# Editing a nanobody against a periplasmic heavy metal sensor

The target is a periplasmic heavy metal sensor from Acidobacteriaceae.

Target sequence: MGRWWDNPEVAKDLNLGNDQKQKMDDIFQQSRLKLIDLHASLQKEEAILDPLISADAPDEGKILAQIDKVAQARAELEKANARMLLSVRQVLTPDQWTKLKAARAERMAAGGPGHGGPEGPE

Starting nanobody, numbered sequentially along the chain: EVQLVESGGGLVQPGGSLTLSCAASGFIFIIYNMAWYRQAPGKKRELVAGVTFRRGTNYMDSVKGRFTISRDNAKNSVYLQMNSLRAEDTAVYYCAAEQLFDPFNLYWGQGTLVTVSS

Predicted structure:
């Protein structure tokens, strides 16, 4: 799972405190559990939809209602992910956030990542 | 732990076709944007094609109409269909994953070499 604050180079560049890293770890762990549950809920709603569509005599009303349930389950998953990342962002000071944005912009201009996961080639 | 494993690279003649595959594990695939990047010797790595978690696609201008990116959320996989290959397409191709709203969780695969030569 991506935890960019565990990268020693990023942590040093931003001057991250141990308290900040611990807060971000806690947010990440709680959000990961919720994201797993929401992903399973989406998979369940998708599995319910499949036989409705493939029925020999499909019921339009049931299909459309189930499409709404799938869409809602996906929205809840996406919102929970966004809340996690926004909460992690709020642990940063404004100066740290500015430095993080600048580092991202530099990596995008260079065409590749330097951090955030398995080390890339180079 | 996150892993992206590319396959399908090789030697192909100009005008030929290849399909690259990337198998992903260790994260909730359906909330990640996926992309293919490439890097030729002596050049900067460049974005070739991307596919969002909502299945929106984007391509660099030089590959539009020739390359098609796709994703299979059930198999946690992303593909790059490359047609009408040219010598300029020779590069190491990398699969990449970017979590929504987290620009610093960009993960890379190890790359697969594509050589377009007569």
């Amino acid at each position: 799972m991506g935890r960019w604050w565990d990268n020693p180079e990023v942590a040093k560049d931003l001057n991250l405190g141990n308290d900040q890293k611990q807060k971000m770890d806690d947010i990440f762990q709680q959000s990961r559990l919720k994201l797993i549950d929401l992903h399973a809920s989406l998979q369940k709603e998708e599995a319910i939809l499949d036989p409705l569509i493939s029925a020999d005599a499909p019921d339009e009303g049931k299909i459309l209602a189930q499409i709404d349930k799938v869409a809602q389950a996906r929205a809840e998953l996406e919102k929970a992910n966004a809340r996690m990342l926004l909460s992690v962002r709020q642990v940063l000071t404004p100066d740290q956030w500015t430095k993080l944005k600048a580092a991202r912009a530099e990596r995008m201009a260079a065409g590749g990542p330097g951090h955030g996961g398995p080390e890339g080639p180079e | 732990e996150v892993q992206l494993v590319e396959s399908g690279g090789g030697l192909v003649q100009p005008g030929g076709s290849l399909t690259l595959s990337c198998a992903a594990s260790g994260f909730i695939f359906i909330i990640y944007n996926m992309a293919w990047y490439r890097q030729a010797p002596g050049k900067k790595r460049e974005l070739v094609a991307g596919v969002t978690f909502r299945r929106g696609t984007n391509y660099m201008d030089s590959v539009k109409g020739r390359f098609t990116i796709s994703r299979d959320n059930a198999k946690n996989s992303v593909y790059l269909q490359m047609n009408s290959l040219r010598a300029e397409d020779t590069a190491v191709y990398y699969c990449a994953a970017e979590q929504l709203f987290d620009p610093f969780n960009l993960y890379w695969g190890q790359g697969t070499l594509v050589t377009v030569s007569s």

All structures and effects on binding here are computed estimates, plausible but not measured.

## Variant 1: positions 31 and 98

The binder receives leucine in place of Ile31 in CDR1 and tyrosine in place of Glu98 in CDR3. Ile31 rests against target Leu77 and Asn81, while Glu98 has no stable partner.

Due to these edits, the predicted interaction is reinforced, and this variant becomes the running best. Leu31 keeps both contacts and also reaches target Glu78. The binder shifts, and its Leu100 loses a backbone hydrogen bond to target Asn81. Leucine's shape may suit this helix better, but Tyr98, although it finds no stable partner, could contribute indirectly.

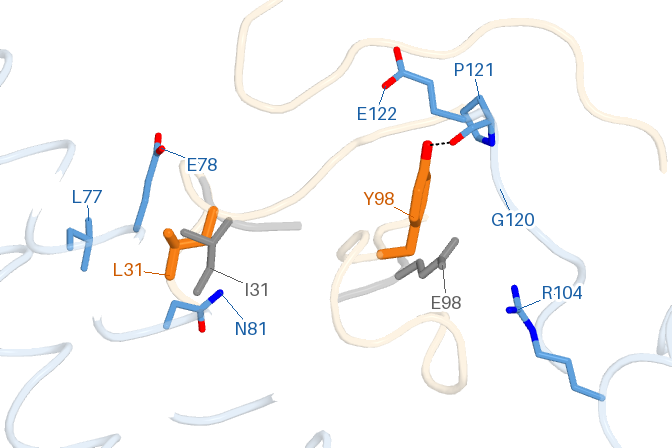
Leucine in place of Ile31 and tyrosine in place of Glu98, with old side chains gray, new ones orange, and target residues, including Leu77, Glu78 and Asn81, blue. Throughout, dashed lines are the polar contacts of just the one model drawn; the text follows the consensus of the predictions, so the two can differ.

## Variant 2: position 104

This variant has glycine in place of Phe104, a CDR3 residue that touches target Leu100.

The edit likely favors complex formation by a wide margin and is carried forward. Gly104 only grazes target Trp4, Leu100 and Arg107, but binder Pro103 now meets target Lys101, and binder Val2 meets target Met1. Removing the ring, or allowing backbone angles available to glycine, may let the neighboring loop settle against the target.

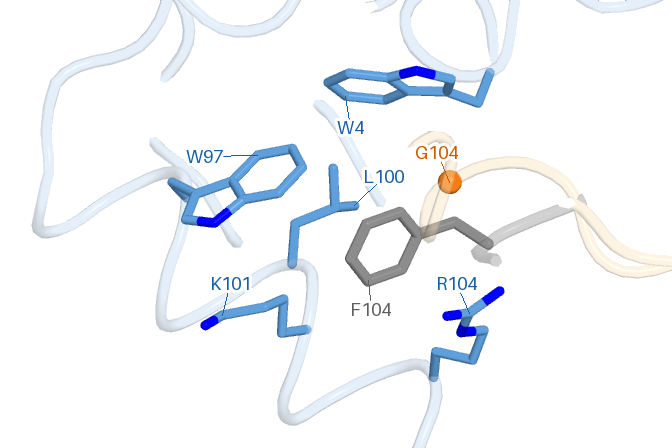
Glycine in place of Phe104, with target Trp4, Trp97, Leu100, Lys101 and Arg104.

## Variant 3: position 100

Here CDR3 carries glycine in place of the binder's Leu100, which contacts Glu122 at the end of the target chain.

The predicted effect is unfavorable for binding, so the running best stands. Gly100 has no lasting contact, and the binder moves. Its Phe101 and Asp102 gain contacts, but among the losses is the hydrogen bond from its Gln99 to target Asn81. Glycine here may loosen a stretch of backbone that positions Gln99.

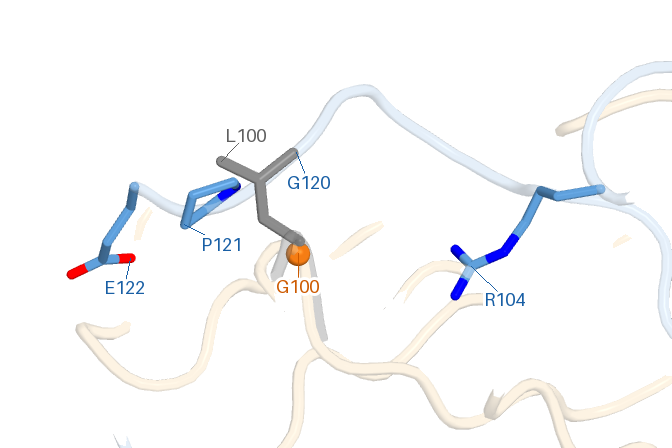
Glycine in place of binder Leu100, with target Arg104, Pro121 and Glu122.

## Variant 4: position 28

The edit is asparagine in place of Ile28, a CDR1 residue nestled among target Leu35, His39 and Leu77.

Due to this edit, the modelled interaction is severely undermined, and Ile28 stays. Asn28 only skims target Leu35 and His39, and new contacts from binder Ile30 and Asp102 do not compensate. A polar amide is probably a poor substitute for hydrocarbon in a patch lined by two leucines.

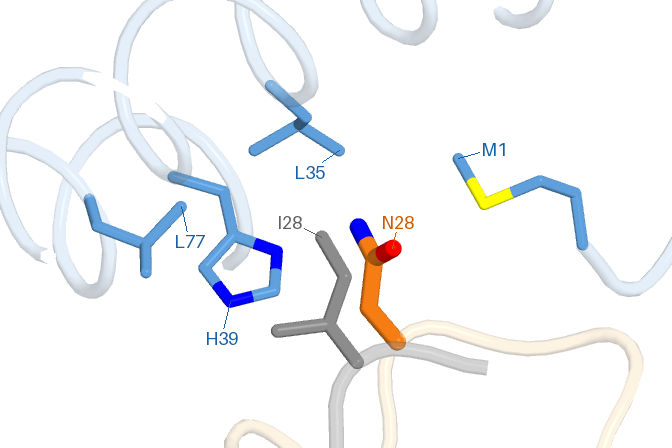
Asparagine in place of Ile28, with target Leu35, His39 and Leu77.

## Variant 5: positions 98 and 103

CDR3 takes glutamate in place of Tyr98 and isoleucine in place of Pro103. In the running best, Tyr98 touches target Pro118, and Pro103 lies against target Trp97, Leu100, Lys101 and Arg104.

The pair likely disfavors complex formation strongly and is dropped. The binder repositions, with Glu98 against target Pro113 and Ile103 against target His115. Binder Gln99 loses its backbone hydrogen bond to target Arg104. Proline's rigid ring may hold CDR3 on the target helix, although the glutamate could share the blame.

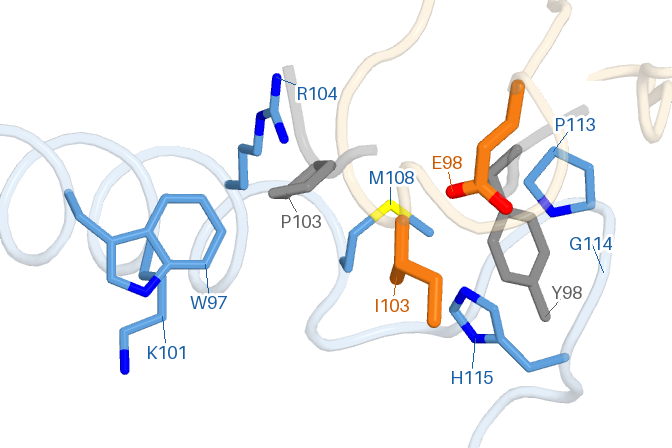
Isoleucine in place of Pro103 and glutamate in place of Tyr98, with target Trp97, Arg104, Pro113 and His115.

## Variant 6: positions 30 and 53

This variant combines phenylalanine in place of Ile30 in CDR1 with histidine in place of Phe53 in CDR2. The old residues touch target Leu77 and Glu78, respectively.

The computed effect is highly unfavorable for binding, and neither edit is kept. Phe30 spreads across target Leu42, Arg74 and Leu77, whereas His53 scarcely reaches Glu78. The smaller, more polar histidine may give up useful packing, or the ring at position 30 may fit awkwardly despite its added contacts.

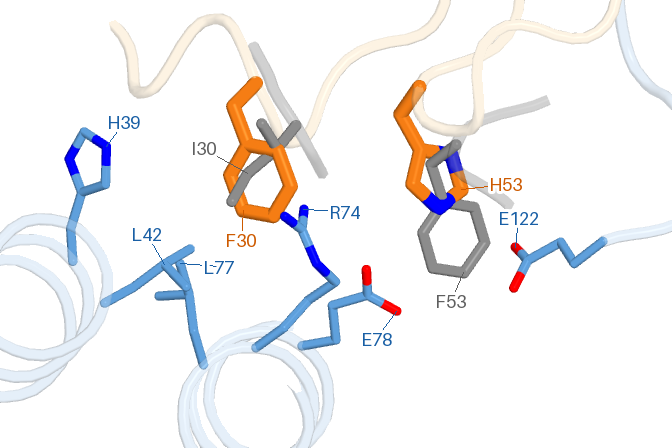
Phenylalanine in place of Ile30 and histidine in place of Phe53, with target Leu42, Arg74, Leu77 and Glu78.

## Variant 7: positions 30 and 103

The edits are asparagine in place of Ile30, which touches target Leu77, and tyrosine in place of Pro103, which touches target Trp97, Leu100, Lys101 and Arg104.

Due to the pair, the predicted interaction is undermined, and the running best is unchanged. Asn30 leaves Leu77 and only brushes target His39, Leu42 and Glu46. Tyr103 retains all of proline's partners. The cost may lie in losing proline's backbone constraint, in asparagine's weak contacts, or in both.

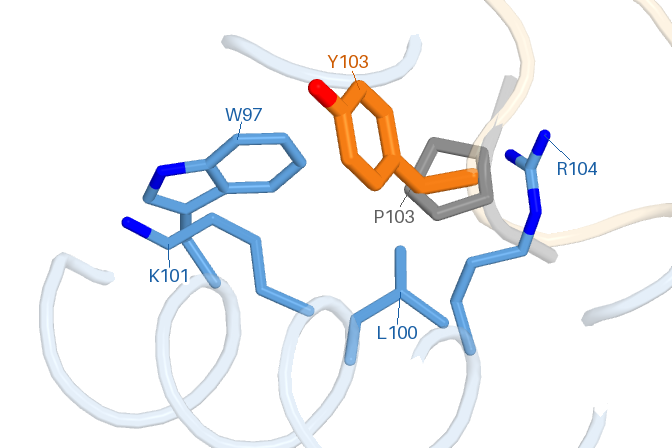
Tyrosine in place of Pro103, with target Trp97, Leu100, Lys101 and Arg104.

## Variant 8: positions 102 and 104

CDR3 now has serine in place of Asp102 and isoleucine in place of Gly104. Asp102 leans on target Leu85, while Gly104 lightly touches target Trp4, Leu100 and Arg107.

These edits likely disfavor complex formation greatly and are set aside. Ile104 presses against target Trp4 and Leu100, and Ser102 makes only faint contacts. The binder shifts, losing hydrogen bonds from its Gln99 to target Arg104 and from its Asn105 to target Gly2. Renewed bulk at position 104 may displace the loop, though the serine's part is unresolved.

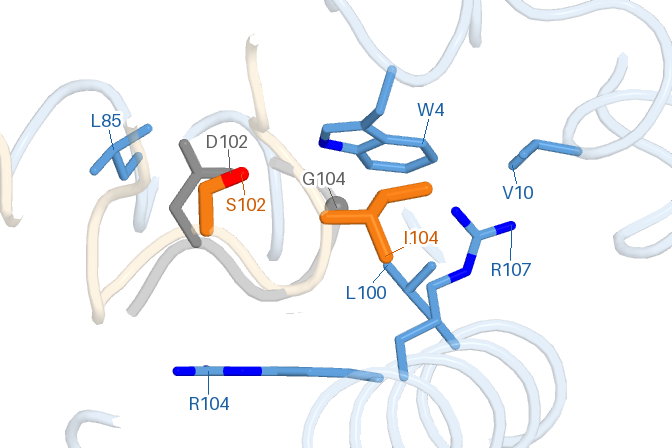
Isoleucine in place of Gly104 and serine in place of Asp102, with target Trp4, Leu85, Leu100 and Arg104.

## Variant 9: positions 52 and 104

The binder receives arginine in place of Thr52 in CDR2 and valine in place of Gly104. Both old residues make glancing contacts, Thr52 with target Glu122 and Gly104 with target Trp4, Leu100 and Arg107.

The expected effect on binding is very unfavorable, so both edits are discarded. Arg52 hydrogen-bonds to the backbone of target Glu122, and Val104 meets target Trp4 and Leu100. The backbone hydrogen bond to target Arg104 passes from binder Gln99 to Pro103. This again suggests that a side chain at position 104 disturbs CDR3, although arginine may also carry a cost.

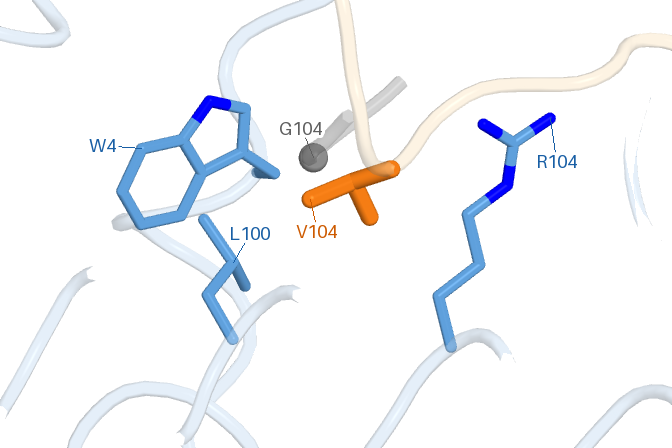
Valine in place of Gly104, with target Trp4, Leu100 and Arg104.

## Variant 10: positions 28 and 98

This variant pairs asparagine in place of Ile28 with proline in place of Tyr98. Ile28 contacts target Leu35, His39 and Leu77, and Tyr98 contacts target Pro118.

Due to these edits, the modelled interaction is sharply undermined, and the running best holds. The binder cannot be placed reliably, so no new contacts can be read. Asn28 is already costly alone, and proline may additionally distort the base of CDR3.

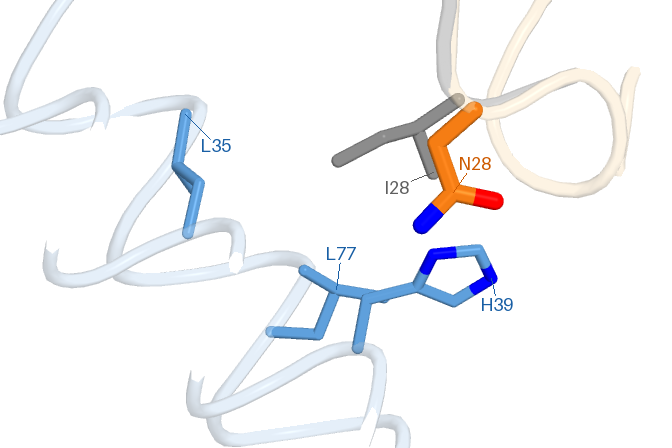
Asparagine in place of Ile28, with the variant laid onto the running best's pose beside target Leu35, His39 and Leu77.

## Variant 11: positions 100 and 101

CDR3 takes aspartate in place of Leu100 and leucine in place of Phe101. The old residues touch target Glu122 and Leu85, respectively.

The pair likely favors complex formation and becomes part of the running best. Leu101 fits against target Ala82, Leu85 and Leu86, while Asp100 just reaches target Arg104. Leucine may match this nonpolar helical surface better than a flat ring, and aspartate may benefit from the nearby positive charge, although no salt bridge appears. Neither edit can be credited alone.

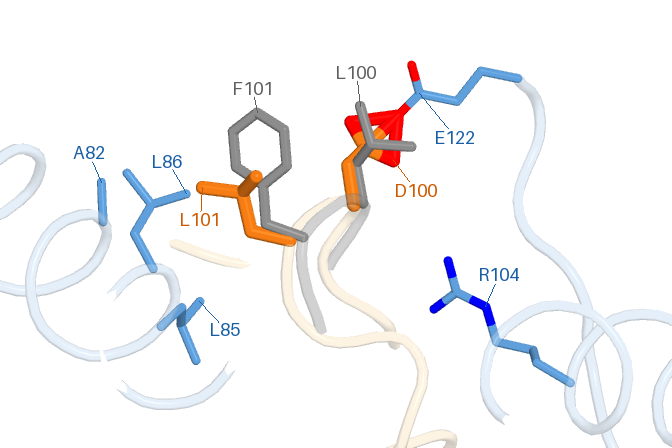
Leucine in place of Phe101 and aspartate in place of binder Leu100, with target Ala82, Leu85, Leu86 and Arg104.

## Variant 12: positions 101 and 107

The CDR3 edits are glycine in place of Leu101 and phenylalanine in place of Tyr107. Leu101 covers target Ala82, Leu85 and Leu86, while Tyr107 grazes target Met1, Gly2 and Pro118.

The predicted effect is roughly neutral for binding, and the running best is retained. Gly101 has only marginal contact with target Leu85 and Trp97, as does Phe107 with target Gly2. Binder Asp100 gains a backbone hydrogen bond to target Arg104, which may offset the lost packing. Leucine's contacts thus appear dispensable, at least in this combination.

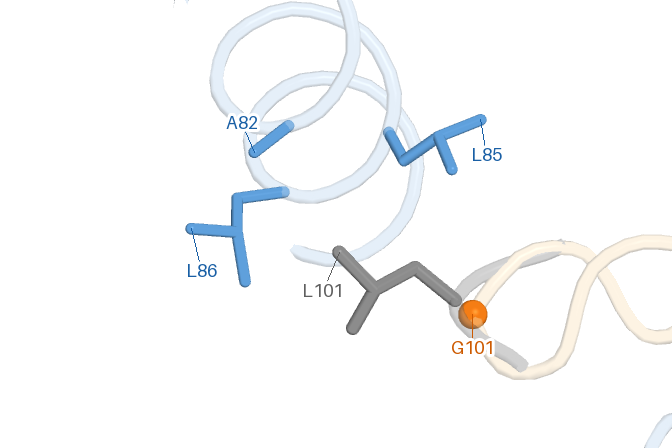
Glycine in place of Leu101, with target Ala82, Leu85 and Leu86.

## Variant 13: positions 30 and 31

CDR1 carries tyrosine in place of Ile30 and isoleucine in place of Leu31. Both old residues touch target Leu77, and Leu31 also touches target Glu78 and Asn81.

Due to the pair, the computed interaction is undermined, and neither edit goes forward. Tyr30 contacts target Leu42, Arg74 and Leu77 and both touches and hydrogen-bonds to Glu78, which Ile31 no longer reaches. The result fits a preference for leucine at position 31, a dislike of rings at position 30, or both.

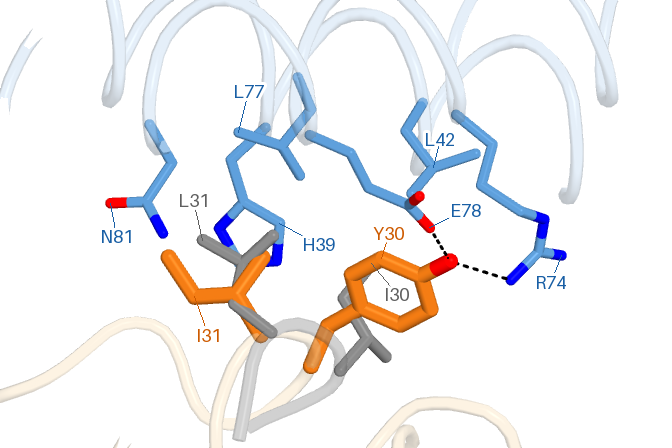
Tyrosine in place of Ile30 and isoleucine in place of Leu31, with target Leu42, Arg74, Leu77, Glu78 and Asn81.

## Variant 14: position 30

The sole edit is aspartate in place of Ile30, whose partner is target Leu77.

It likely leaves complex formation about the same, so Ile30 remains. Asp30 forms a salt bridge with target Arg74 and a hydrogen bond with target His39, but sits near the like-charged target Glu46. Binder Ile28 also loses touch with target Leu77. The polar gains appear to balance the repulsion and lost packing, so position 30 need not be hydrophobic.

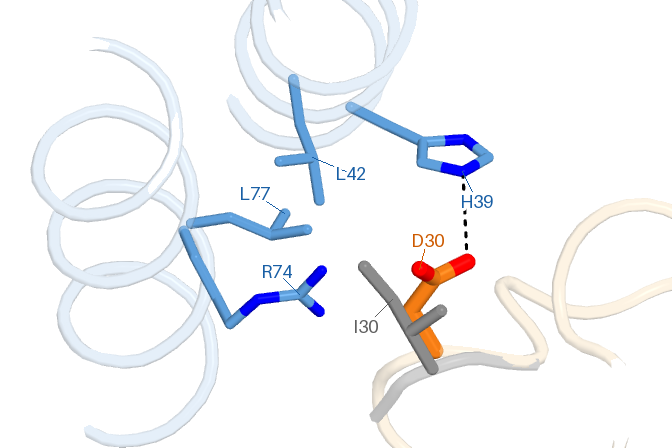
Aspartate in place of Ile30, with target His39, Leu42, Arg74 and Leu77.

## Variant 15: positions 58 and 96

This variant has tryptophan in place of Asn58 in CDR2 and tyrosine in place of Ala96 in CDR3. Neither old residue consistently touches the target.

The modelled effect is unfavorable for binding, and both edits are dropped. Trp58 lies against target Gly116 and Gly117, hydrogen-bonding to the former's backbone, and Tyr96 meets target Met108. The binder shifts, parting its Ile28 from target Leu77 and its Leu106 from target Met108. The large rings may trade established helical contacts for a hold on a glycine-rich, probably mobile tail.

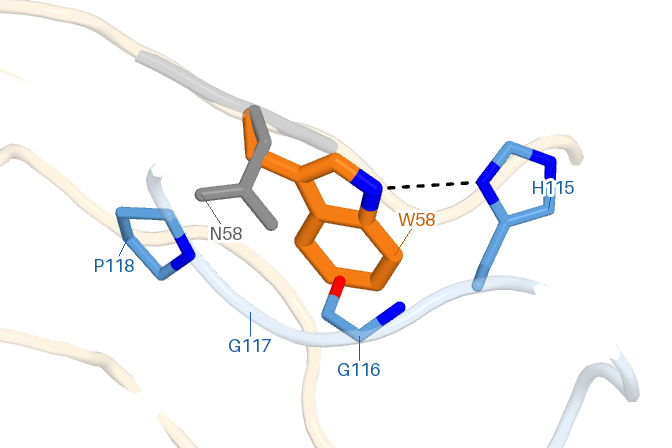
Tryptophan in place of Asn58, with the old binder laid onto the new pose beside target His115, Gly116, Gly117 and Pro118.

## Variant 16: positions 28 and 31

CDR1 receives valine in place of Ile28 and glutamate in place of Leu31. Ile28 touches target Leu35, His39 and Leu77, and Leu31 touches target Leu77, Glu78 and Asn81.

Due to these edits, the predicted interaction is greatly undermined, and the running best stands. Val28 reaches only target His39. Glu31 keeps leucine's partners but brings a negative charge beside target Glu78, which loses contact with binder Phe53. Reduced packing and charge repulsion are both plausible causes.

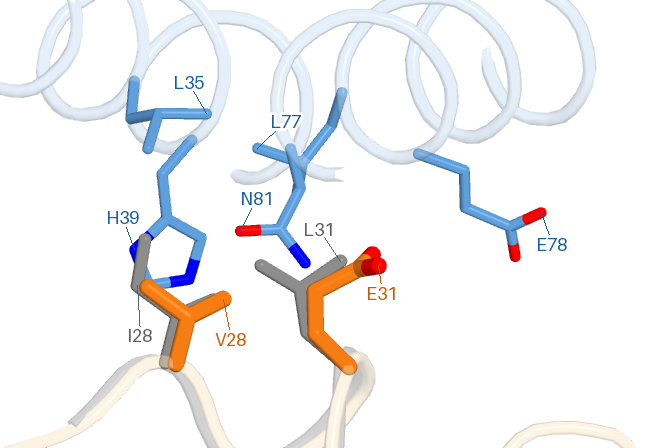
Glutamate in place of Leu31 and valine in place of Ile28, with target Leu35, His39, Leu77, Glu78 and Asn81.

## Variant 17: position 101

The edit is tyrosine in place of Leu101, the CDR3 residue lying against target Ala82, Leu85 and Leu86.

It likely disfavors complex formation and is not kept. Tyr101 touches only target Leu85, and a new backbone hydrogen bond from binder Ile30 to target Arg74 does not make up the difference. Since glycine is tolerated here in variant 12, the penalty probably reflects the difficulty of accommodating a large, polar-tipped ring more than the lost contacts.

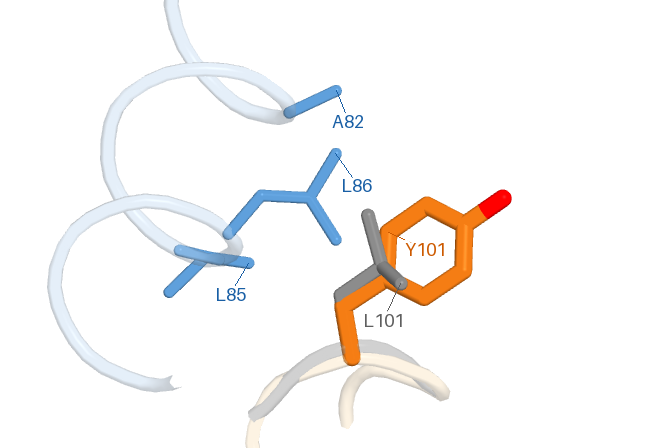
Tyrosine in place of Leu101, with target Ala82, Leu85 and Leu86.

## What this target wants from a binder

The best design overall is variant 11, which carries Leu31, Tyr98, Asp100, Leu101 and Gly104. It is predicted to bind far better than the starting nanobody, and its interface is modelled with confidence.

Final sequence: EVQLVESGGGLVQPGGSLTLSCAASGFIFILYNMAWYRQAPGKKRELVAGVTFRRGTNYMDSVKGRFTISRDNAKNSVYLQMNSLRAEDTAVYYCAAYQDLDPGNLYWGQGTLVTVSS

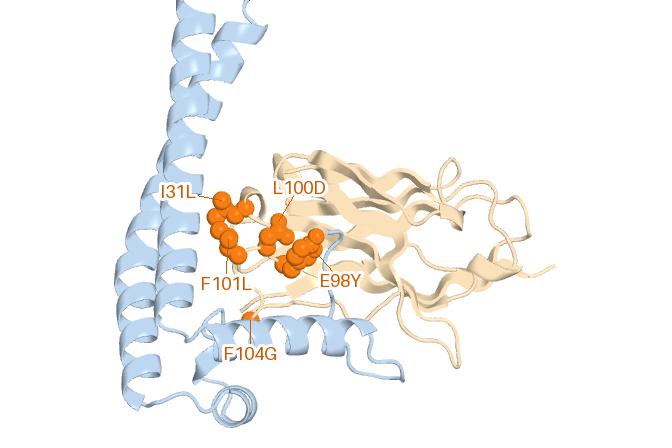
The whole final complex, with the target pale blue, the binder pale orange, and side chains that differ from the start as orange spheres.

In CDR1, the predictions favor aliphatic side chains: isoleucine at position 28 against target Leu35, His39 and Leu77 and, less certainly, leucine at 31 against target Leu77, Glu78 and Asn81. Position 30 accepts isoleucine or aspartate. From CDR2, Phe53 rests on target Glu78 and Arg54 forms a salt bridge with it.

In CDR3, the predictions most clearly favor glycine at 104, next to a proline at 103 that lies against target Trp97, Leu100, Lys101 and Arg104. Binder Gln99 supplies hydrogen bonds to target Asn81 and Arg104. Leucine at 101 suits the patch around target Leu85, although it seems not to be essential.

The predictions argue against asparagine at binder position 28, glycine at 100, tyrosine at 101 and bulk at 104. Paired edits also cast doubt on rings at 30, negative charge at 31 and replacement of Pro103. Added contacts alone do not ensure better predicted binding, and the favored designs seem to be those that let CDR1 and CDR3 sit together on the target's helices.